# Side Chains in Question: Two Binder Helices on a Ferredoxin-Type Domain

The target is a 2Fe-2S ferredoxin-type domain-containing protein from Myxococcota.

Target sequence: MPTVTFESADGSIKKTVDAPKGGSLADLCDDHEAPIPFSCRSASCATCHIEVLEGAEALLPPEDEELDVLEAIDAAPPRFRLACCAKMKAGAATVRVRAQNDY

Starting binder, 89 residues: SKEKMIEIQIKTMKKMLKKAVEKGKISEDVANELARKFTRALKAALDDPEEYEKVIKEIEDIANKLPEEGRKRVKKLIRIIRRFVKSLQ

In silico complex, binder last:
């Protein structure tokens, strides 16, 4: 079963959810109350900045809009992503991410 | 609320400018001026699109006078801000 683990910035909260169809990390966060903060949800801020601790290859590569923000905060993929932009590949395996902001 | 999103974005832009200074892309003086102008632009974004565009053009003018590394970075920040303002609509 494909899963995603979301960790709060200090690592004190960890939420593991089933992601049988893969898909948007933002949607999974919303559906399961994961500890990742969001604001713009449009690749135009950095609130949902995450570190990918495991499974980076299971995420679709970032598009130019996401790359703009990541470079502006000096956070290179595949290690760092924006959760509002990140999507799992079909048939993805285990992914584990940690918020870089706390709110 | 859109106003709260703007407040967060102002803080985000200031952080991004600080990173640009830390990486040597722009000077602290340029970053301080840009922080004031980005703040003005973001505060105008909902209610005064003419002022918003005027201030964005002032930021573009500053960017065009910078060496290549700073110019590219500031233009990237402008793209991020324009995308953000479009998303508010």
């Amino acid at each position: 079963m494909p899963t995603v683990t979301f960790e709060s910035a200090d690592g004190s909260i960890k939420k593991t959810v089933d992601a049988p169809k893969g898909g948007s990390l933002a949607d999974l966060c919303d559906d399961h109350e994961a500890p990742i903060p969001f604001s713009c949800r449009s690749a135009s801020c950095a609130t949902c900045h995450i570190e990918v601790l495991e499974g980076a290859e299971a995420l679709l590569p970032p598009e130019d809009e996401e790359l703009d923000v990541l470079e502006a905060i000096d956070a290179a993929p595949p290690r760092f992503r924006l959760a509002c932009c990140a999507k799992m590949k079909a048939g993805a395996a285990t992914v584990r991410v940690r918020a870089q902001n706390d709110y | 609320s859109k106003e709260k999103m703007i407040e967060i974005q102002i803080k985000t832009m200031k952080k991004m400018l600080k990173k640009a200074v830390e990486k040597g892309k722009i000077s602290e003086d340029v970053a301080n001026e840009l922080a004031r102008k980005f703040t003005r632009a973001l505060k105008a974004a909902l209610d005064d699109p003419e002022e918003y565009e005027k201030v964005i053009k002032e930021i573009e003018d500053i960017a065009n006078k910078l060496p290549e590394e700073g110019r590219k970075r500031v233009k990237k920040l402008i793209r991020i801000i324009r995308r953000f303002v479009k998303s508010l609509q």

Every structure described here is computed, and whether a replacement helps, hurts or changes nothing was also judged by computation, not measured.

## Helix 4 and helix 1 over C40, S44 and D68

What happens when the binder's one aromatic contact becomes a flexible thioether? On helix 4, F84→M replaces a ring that packs against the target's C40 and S44. S87→Q comes with it, enlarging a small residue that only grazes S42 and S44. The modelled interface deteriorates badly, and the parent sequence, here the starting design, stays in place. The model no longer settles on a docked arrangement, so there are no new contacts to read. Losing the flat ring may matter, but the pair was changed together and neither replacement can be blamed alone.

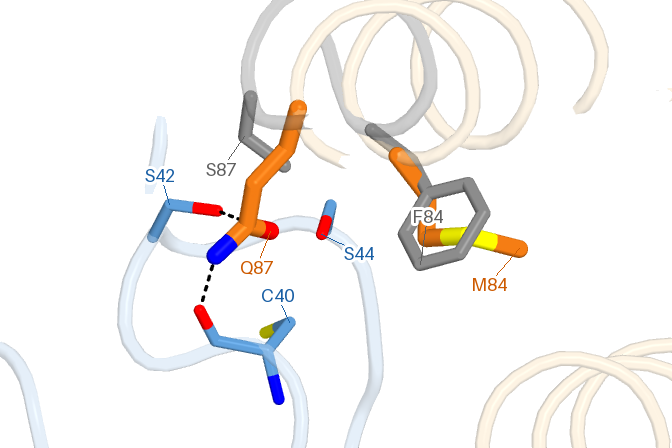
Close-up of S87→Q and F84→M, with old side chains gray, new ones orange, and the target's C40, S42 and S44 blue. In every panel, a dashed line is a polar contact in that particular model; the text counts only contacts that most of the models share.

Can the centre of the interface take more polar side chains? This step makes four replacements. Q9→Y removes a side chain that hydrogen-bonds to the backbone of the target's S44 and packs on C45. M16→Q changes a contact with A72 and I73, I80→H one with S44, D68 and V69, and F84→M the ring over C40 and S44. The variant falls far behind in the prediction, and the parent sequence is kept. No reliable placement emerges. A plausible reason is that M16 and I80 give up nonpolar surface facing A72, I73 and V69, though the four effects can't be separated.

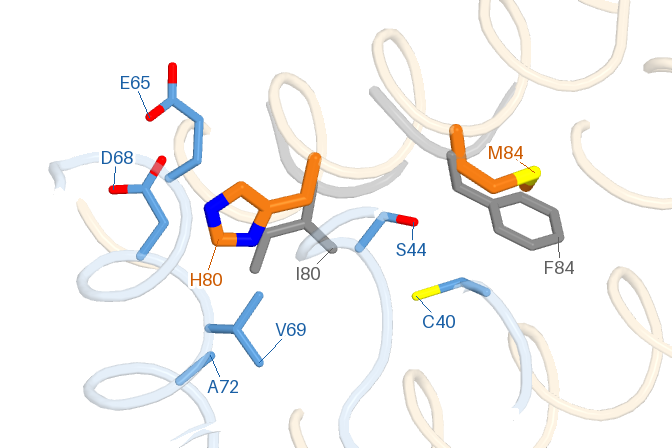
Close-up of I80→H and F84→M, laid onto the earlier design's pose, with the target's C40, S44, E65, D68, V69 and A72.

How much does helix 4 depend on its positive charges? K76→Q neutralizes a lysine that packs on and forms salt bridges with the target's D68 and E71. R83→N shortens an arginine that hydrogen-bonds to the backbone of A43 and E65, packs on S44 and E65, and pairs with D68. I80→V trims the contact with S44, D68 and V69, while K15→V alters a helix 1 residue that just brushes N101. By the model, this binder is far less likely to bind, and the parent sequence is unchanged. The docked position becomes uncertain. Two positive charges facing acidic residues are gone, which is a likely contributor.

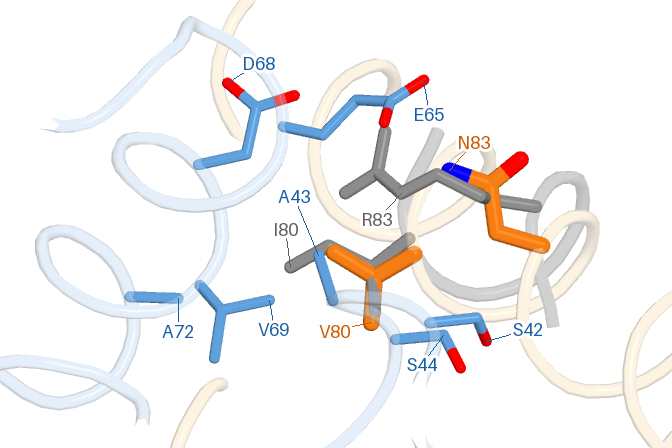
Close-up of R83→N and I80→V, with the target's S42, A43, S44, E65, D68, V69 and A72.

## The acidic edge: D68, E71 and D74

Could an aromatic ring stand in for a lysine beside an acid? At the end of helix 1, K23→Y replaces a residue that packs on the target's D74 and forms a salt bridge with it. On helix 4, R73→M replaces an arginine lightly touching E71 and A72. The modelled interaction gets much weaker, so the parent sequence carries on. The prediction gives no dependable contacts for either newcomer. Both replacements remove positive charge near acidic residues, and that may be the shared problem.

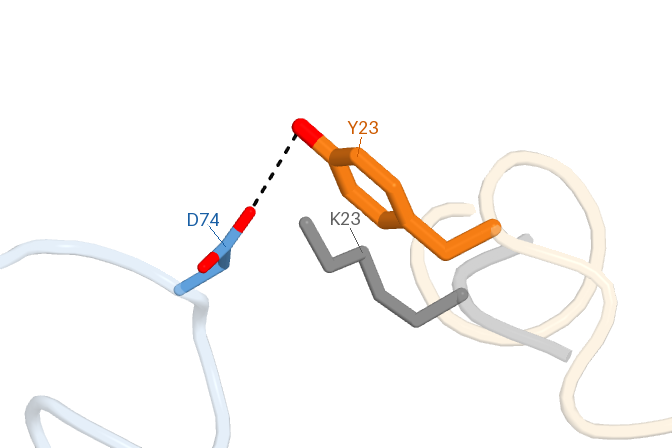
Close-up of K23→Y beside the target's D74.

What if the charge on helix 4 is reversed? R83→E puts an acid where an arginine reaches the backbone of A43 and E65, packs on S44 and E65, and pairs with the target's D68. M16→Y swaps one large side chain for another over A72 and I73, and L77→Q makes a residue that skims A72 polar. The prediction shows a large loss, and the parent sequence remains. The binder has no trustworthy position on the target. A negative side chain near E65 and D68 would be expected to repel them, although the other two replacements may also contribute.

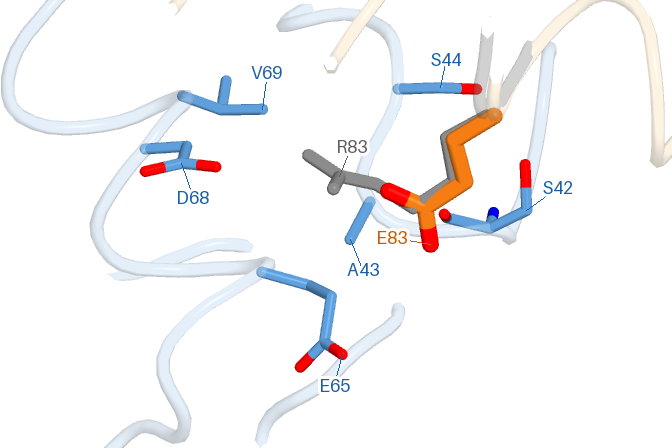
Close-up of R83→E, laid onto the earlier design's pose, with the target's S42, A43, S44, E65, D68 and V69.

Does a shorter amide serve as well as a longer side chain? Q9→N shortens the residue that hydrogen-bonds to S44's backbone and packs on C45. K19→N shortens a lysine packed on the target's I73. R79→Y removes the arginine paired with D68. The design comes out far behind in the prediction, leaving the parent sequence as it was. Its docking can't be modelled with confidence. The lost charge opposite D68 is one reasonable suspect, and reduced reach at positions 9 and 19 is another.

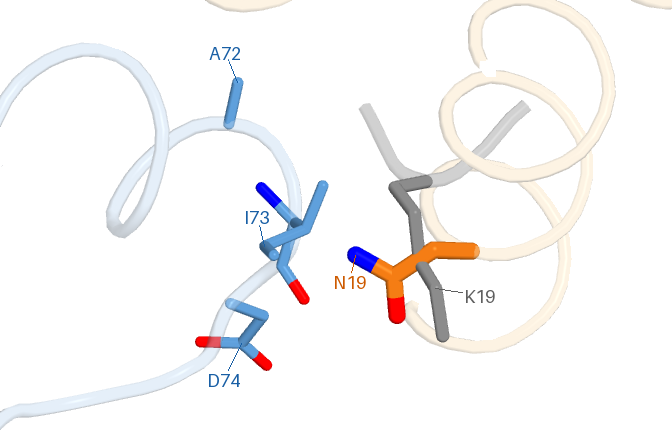
Close-up of K19→N near the target's A72, I73 and D74.

Would more grease on one side and less on the other balance out? Q9→I gives up the hydrogen-bonding side chain at S44's backbone and C45. F84→Q replaces the ring over C40 and S44 with an amide. K23→Y removes the lysine paired with the target's D74, and K15→N changes the residue brushing N101. The modelled interface deteriorates sharply, and the parent sequence holds. No stable arrangement is predicted. The polarity is now reversed at both 9 and 84, a likely mismatch with surroundings that had suited the original pair.

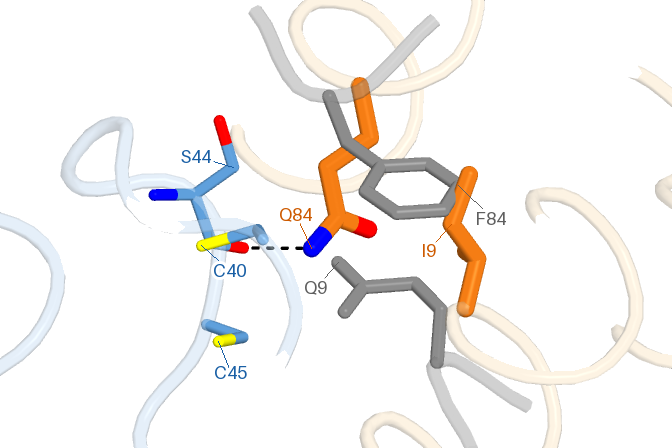
Close-up of F84→Q and Q9→I, with the target's C40, S44 and C45.

If charge is kept but its carrier changes, what follows? K76→R replaces the lysine that packs on and pairs with the target's D68 and E71. R73→H replaces the arginine that lightly touches E71 and A72. The variant comes out ahead in the prediction and becomes the new parent sequence. R76 now packs on D68, E71 and A72, with a salt bridge to D68 only, while H73 has no lasting contact. Elsewhere, K19 gains packing on D74 and T12 loses its contact with C45. Arginine's larger charged group may suit this mix of acidic and small nonpolar surface, but the gain belongs to the pair.

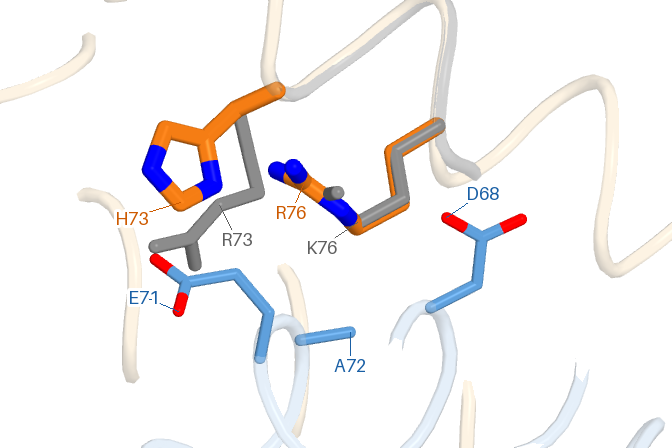
Close-up of K76→R and R73→H, with the target's D68, E71 and A72.

## Across the interface, from C40 to I73

Can nonpolar or neutral side chains replace the arginines facing D68? R83→L removes one that hydrogen-bonds to A43's backbone, packs on S44 and E65, and pairs with the target's D68. R79→N removes a second partner of D68. On helix 1, M5→V shortens a residue packed on C40. The model puts this design far behind, so the parent sequence stands. The complex loses its well-defined placement. Leaving D68 with fewer positive partners is a probable cost, though M5→V is mixed into the same result.

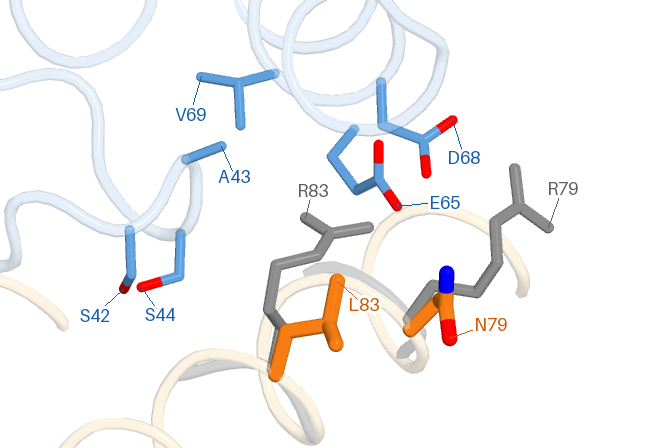
Close-up of R83→L and R79→N, laid onto the earlier design's pose, with the target's S42, A43, S44, E65, D68 and V69.

What does helix 1 do with one lysine made nonpolar and another made arginine? K15→M changes a residue that barely meets the target's Y103. K23→R changes the lysine packed on and paired with D74. I81→V, on helix 4, trims a residue without steady target contact. The modelled interface improves, and this design becomes the parent sequence. M15 packs on I73, while R23 pairs with both E71 and D74, packs on D74, and hydrogen-bonds to E71's backbone. T12 regains C45, K19 moves from D74 to I73, and S87 hydrogen-bonds to S42. Arginine's engagement of two acids offers a sensible explanation, but M15 may share the credit.

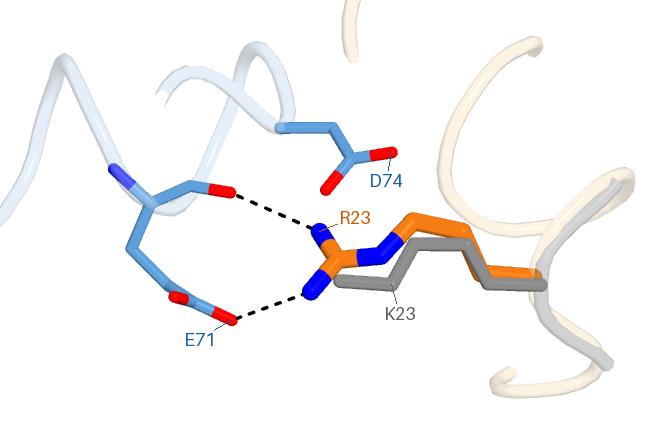
Close-up of K23→R with the target's E71 and D74.

Is a weaker, smaller base enough at position 76? R76→H replaces the arginine that packs on the target's D68, E71 and A72 and pairs with D68. I8→S shrinks a nonpolar residue listed against S39 in the starting design. T12→M enlarges the one packed on C45, and K19→N shortens the one on I73. The variant is much less likely to bind, by the model, and the parent sequence is retained. Its pose is too uncertain to interpret. Histidine is often uncharged near neutral pH, so weaker pairing with D68 is possible, but four changes are entangled.

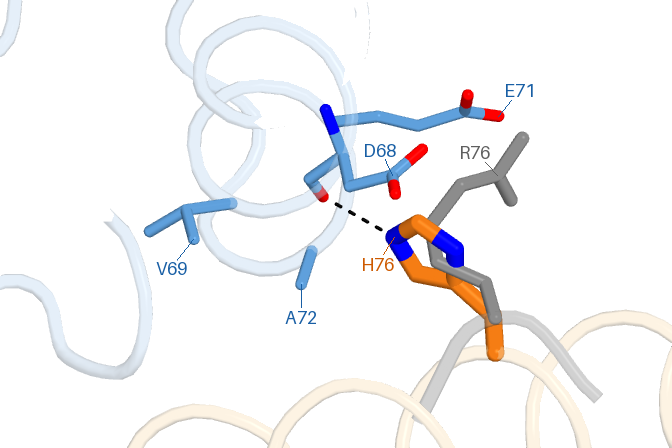
Close-up of R76→H, with the target's D68, V69, E71 and A72.

What about residues mostly away from the target? K25→F changes a loop lysine that only grazes the target's E71. V55→T, E60→D and K65→S lie on helix 3 and have no steady target contact. The prediction is essentially level, and the parent sequence is not replaced. F25 still just grazes E71, and the other three remain clear of the target. With so little contact to alter, a flat result is unsurprising.

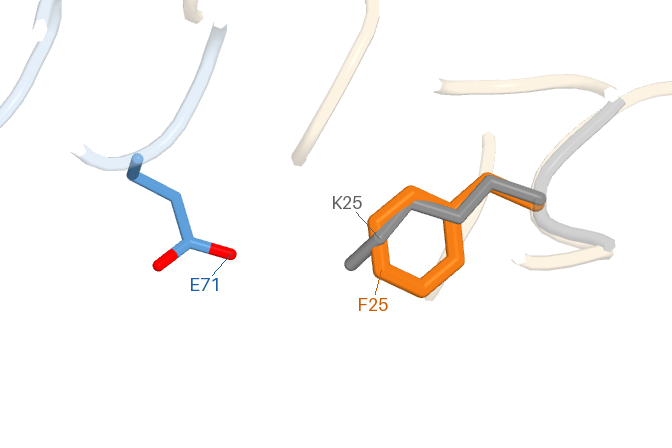
Close-up of K25→F near the target's E71.

Could tyrosines take over from long, positively charged side chains? K19→Y replaces the lysine on the target's I73. R76→Y replaces the arginine spread over D68, E71 and A72 and paired with D68. F84→I exchanges the ring on C40 for a branched nonpolar side chain. A large predicted loss follows, and the parent sequence persists. The model can't place the binder securely. Tyrosine has bulk but no positive charge to offer D68, a likely weakness at position 76, while the effect of F84→I stays hidden within the group.

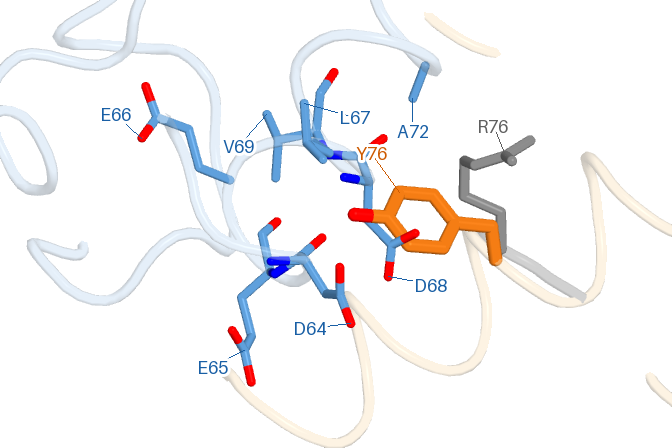
Close-up of R76→Y, laid onto the earlier design's pose, with the target's D64, E65, E66, L67, D68, V69 and A72.

## Around A72, I73 and their acidic neighbours

How much side chain does position 19 need? K19→A cuts back the lysine packed on the target's I73. L77→E puts an acid where a leucine skims A72. The modelled interface deteriorates plainly, so the parent sequence is kept. A19 only grazes A72, and E77 has no steady contact. M15 loses I73, and R23 loses both its backbone hydrogen bond and its salt bridge to E71, though H73 now packs on A72. Alanine is probably too small to cover I73, but L77→E may also be responsible.

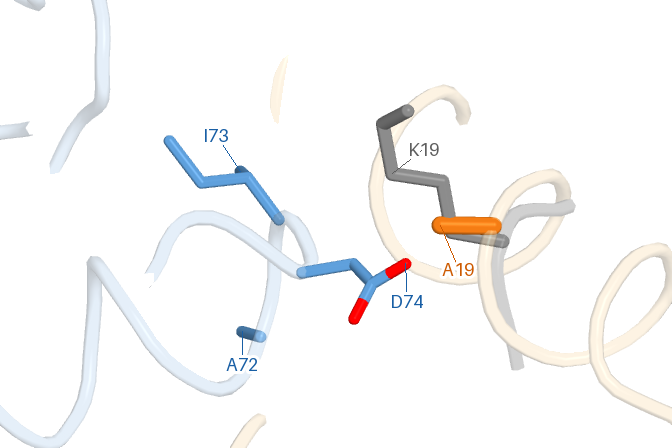
Close-up of K19→A with the target's A72, I73 and D74.

If packing survives, does the charge still matter? R23→I removes the arginine engaged with the target's E71 and D74. K19→Q neutralizes the residue on I73. Q9→E puts an acid at the S44 backbone and C45, and F84→M replaces the ring on C40. The modelled interaction weakens greatly, and the parent sequence is left alone. Q19 packs on I73 and D74, I23 on D74, and M84 on S44, but E9 only skims S44, and S87 loses S42. Isoleucine can touch D74 without pairing with it, so lost charge is a likely part of the fall.

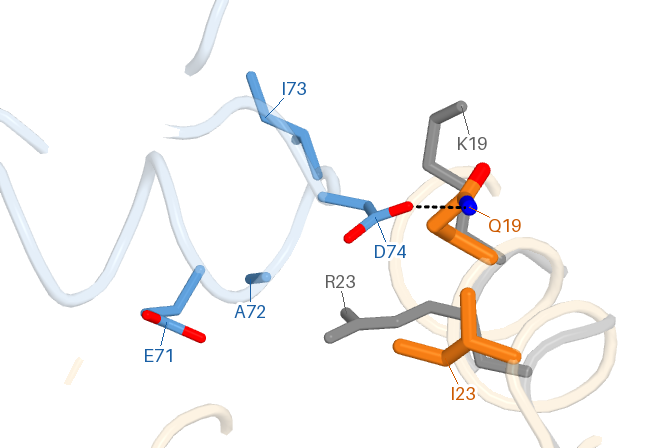
Close-up of K19→Q and R23→I, with the target's E71, A72, I73 and D74.

Are lysine and arginine interchangeable at position 76? R76→K alters the residue packed on the target's D68, E71 and A72 and paired with D68. K25→R keeps the charge of a loop residue near E71. Q9→T shortens the side chain hydrogen-bonded to S44's backbone and packed on C45. The design drops far behind in the prediction, and the parent sequence continues. K76 packs on D68 and pairs with E71, R25 brushes E71 and D74, and T9 merely grazes S44 and C45. R23 loses its links to E71, and R83 its packing on S44. Threonine's shorter reach may explain the weakened contact at position 9, but not the whole decline.

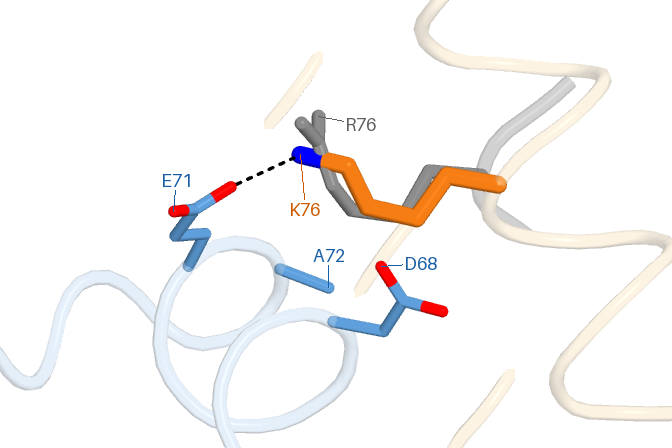
Close-up of R76→K with the target's D68, E71 and A72.

What does extra negative charge do across both helices? M5→E puts an acid where methionine lightly touches the target's S39 and C40. R23→Q neutralizes the partner of E71 and D74. L77→E adds an acid near A72, and R83→E reverses the arginine that reaches A43, S44, E65 and D68. The predicted interface worsens severely, and the parent sequence is not displaced. No firm docking remains. Repulsion from an already acidic target surface is the simplest inference, though it can't be assigned to one position.

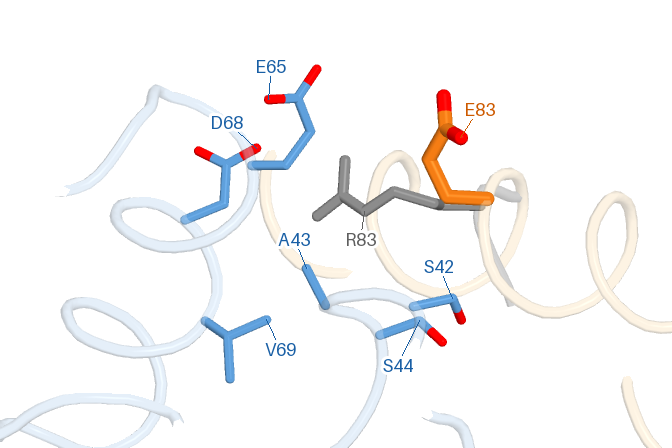
Close-up of R83→E, laid onto the earlier design's pose, with the target's S42, A43, S44, E65, D68 and V69.

Can replacements with almost no target contact shift the prediction? E3→R and A20→G sit on helix 1, and E69→N on helix 4, none with a steady contact. K25→F changes the loop lysine that grazes the target's E71. The variant is more likely to bind, by the model, and becomes the parent sequence. None of the four new residues holds a steady contact, though H73 now packs on A72. The contacts don't explain the gain, and the four replacements can't be ranked.

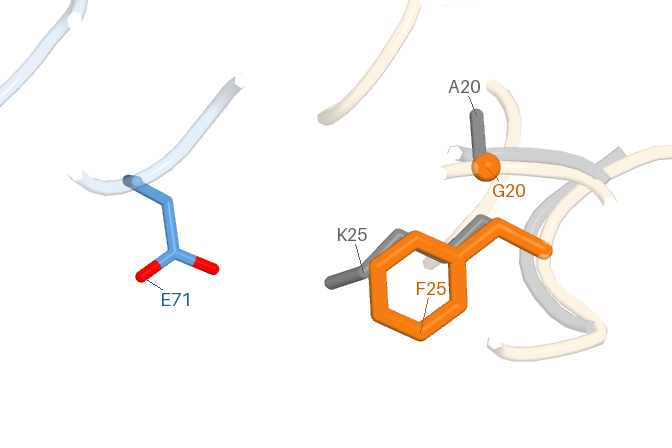
Close-up of K25→F and A20→G, with the target's E71.

Do close chemical relatives preserve the interface? Q9→N shortens the amide at S44's backbone and C45. K19→H changes the residue on the target's I73, and R79→K keeps a positive charge opposite D68. The design comes out behind in the prediction, and the parent sequence is retained. N9 keeps the hydrogen bond but loses C45, H19 packs on I73, and K79 keeps its salt bridge. F84 gains packing on S44, while S87 loses S42. Asparagine's shorter reach fits the loss at C45, but whether that drives the result is unclear.

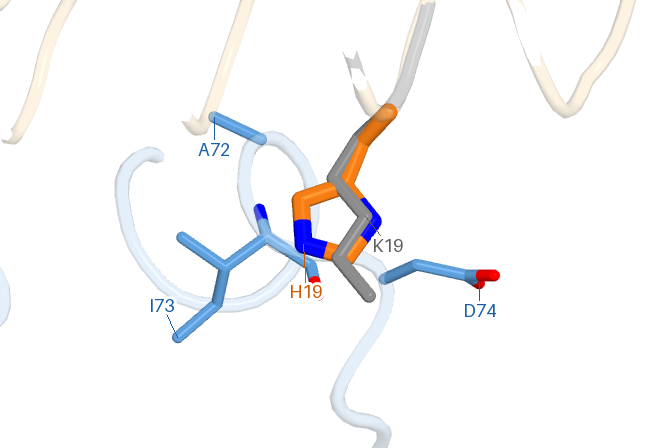
Close-up of K19→H, with the target's A72, I73 and D74.

The overall best is therefore the parent sequence that gained E3→R, A20→G, K25→F and E69→N, on top of R73→H, K76→R, K15→M, K23→R and I81→V. It is predicted to be far better than the starting design.

Final binder: SKRKMIEIQIKTMKMMLKKGVERGFISEDVANELARKFTRALKAALDDPEEYEKVIKEIEDIANKLPENGRKHVKRLIRIVRRFVKSLQ

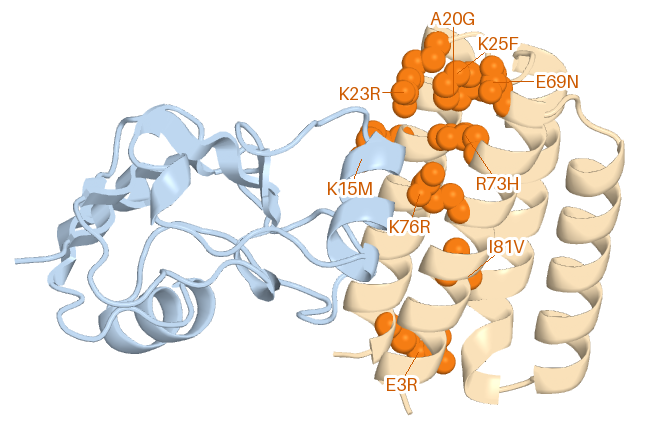
The whole final complex, with the target pale blue, the binder pale orange, and side chains that differ from the start shown as orange spheres.

## What this target wants from a binder

The predictions favor positive charge opposite the target's acidic residues. Arginines at 76, 79 and 83 face D68, and R23 meets E71 and D74. At 23 and 76, arginine appears in the steps that improve on lysine, always alongside other replacements. Neutral or acidic substitutes at 23, 76, 79 and 83 appear only in losing groups, so they are best avoided, with acids at 83 a particular concern. R79→K keeps its salt bridge, yet its group also loses, so that swap remains unresolved.

Between the charges, the predictions favor side chains that cover small and nonpolar surface: M15, M16 and K19 near A72 and I73, I80 against V69, and M5 and F84 at C40. Position 19 seems to need length, since alanine loses the packing on I73, but glutamine and histidine keep it and still sit in losing groups. At 84, methionine, glutamine and isoleucine all fare badly in company, which makes phenylalanine the safer choice without proving the ring essential.

Q9 deserves care as well. Its side chain joins S44's backbone while packing on C45, and no tested substitute is seen to do both. Away from the contacts there is more freedom, and some changes there even accompany a gain, but the contacts give no rule for choosing them.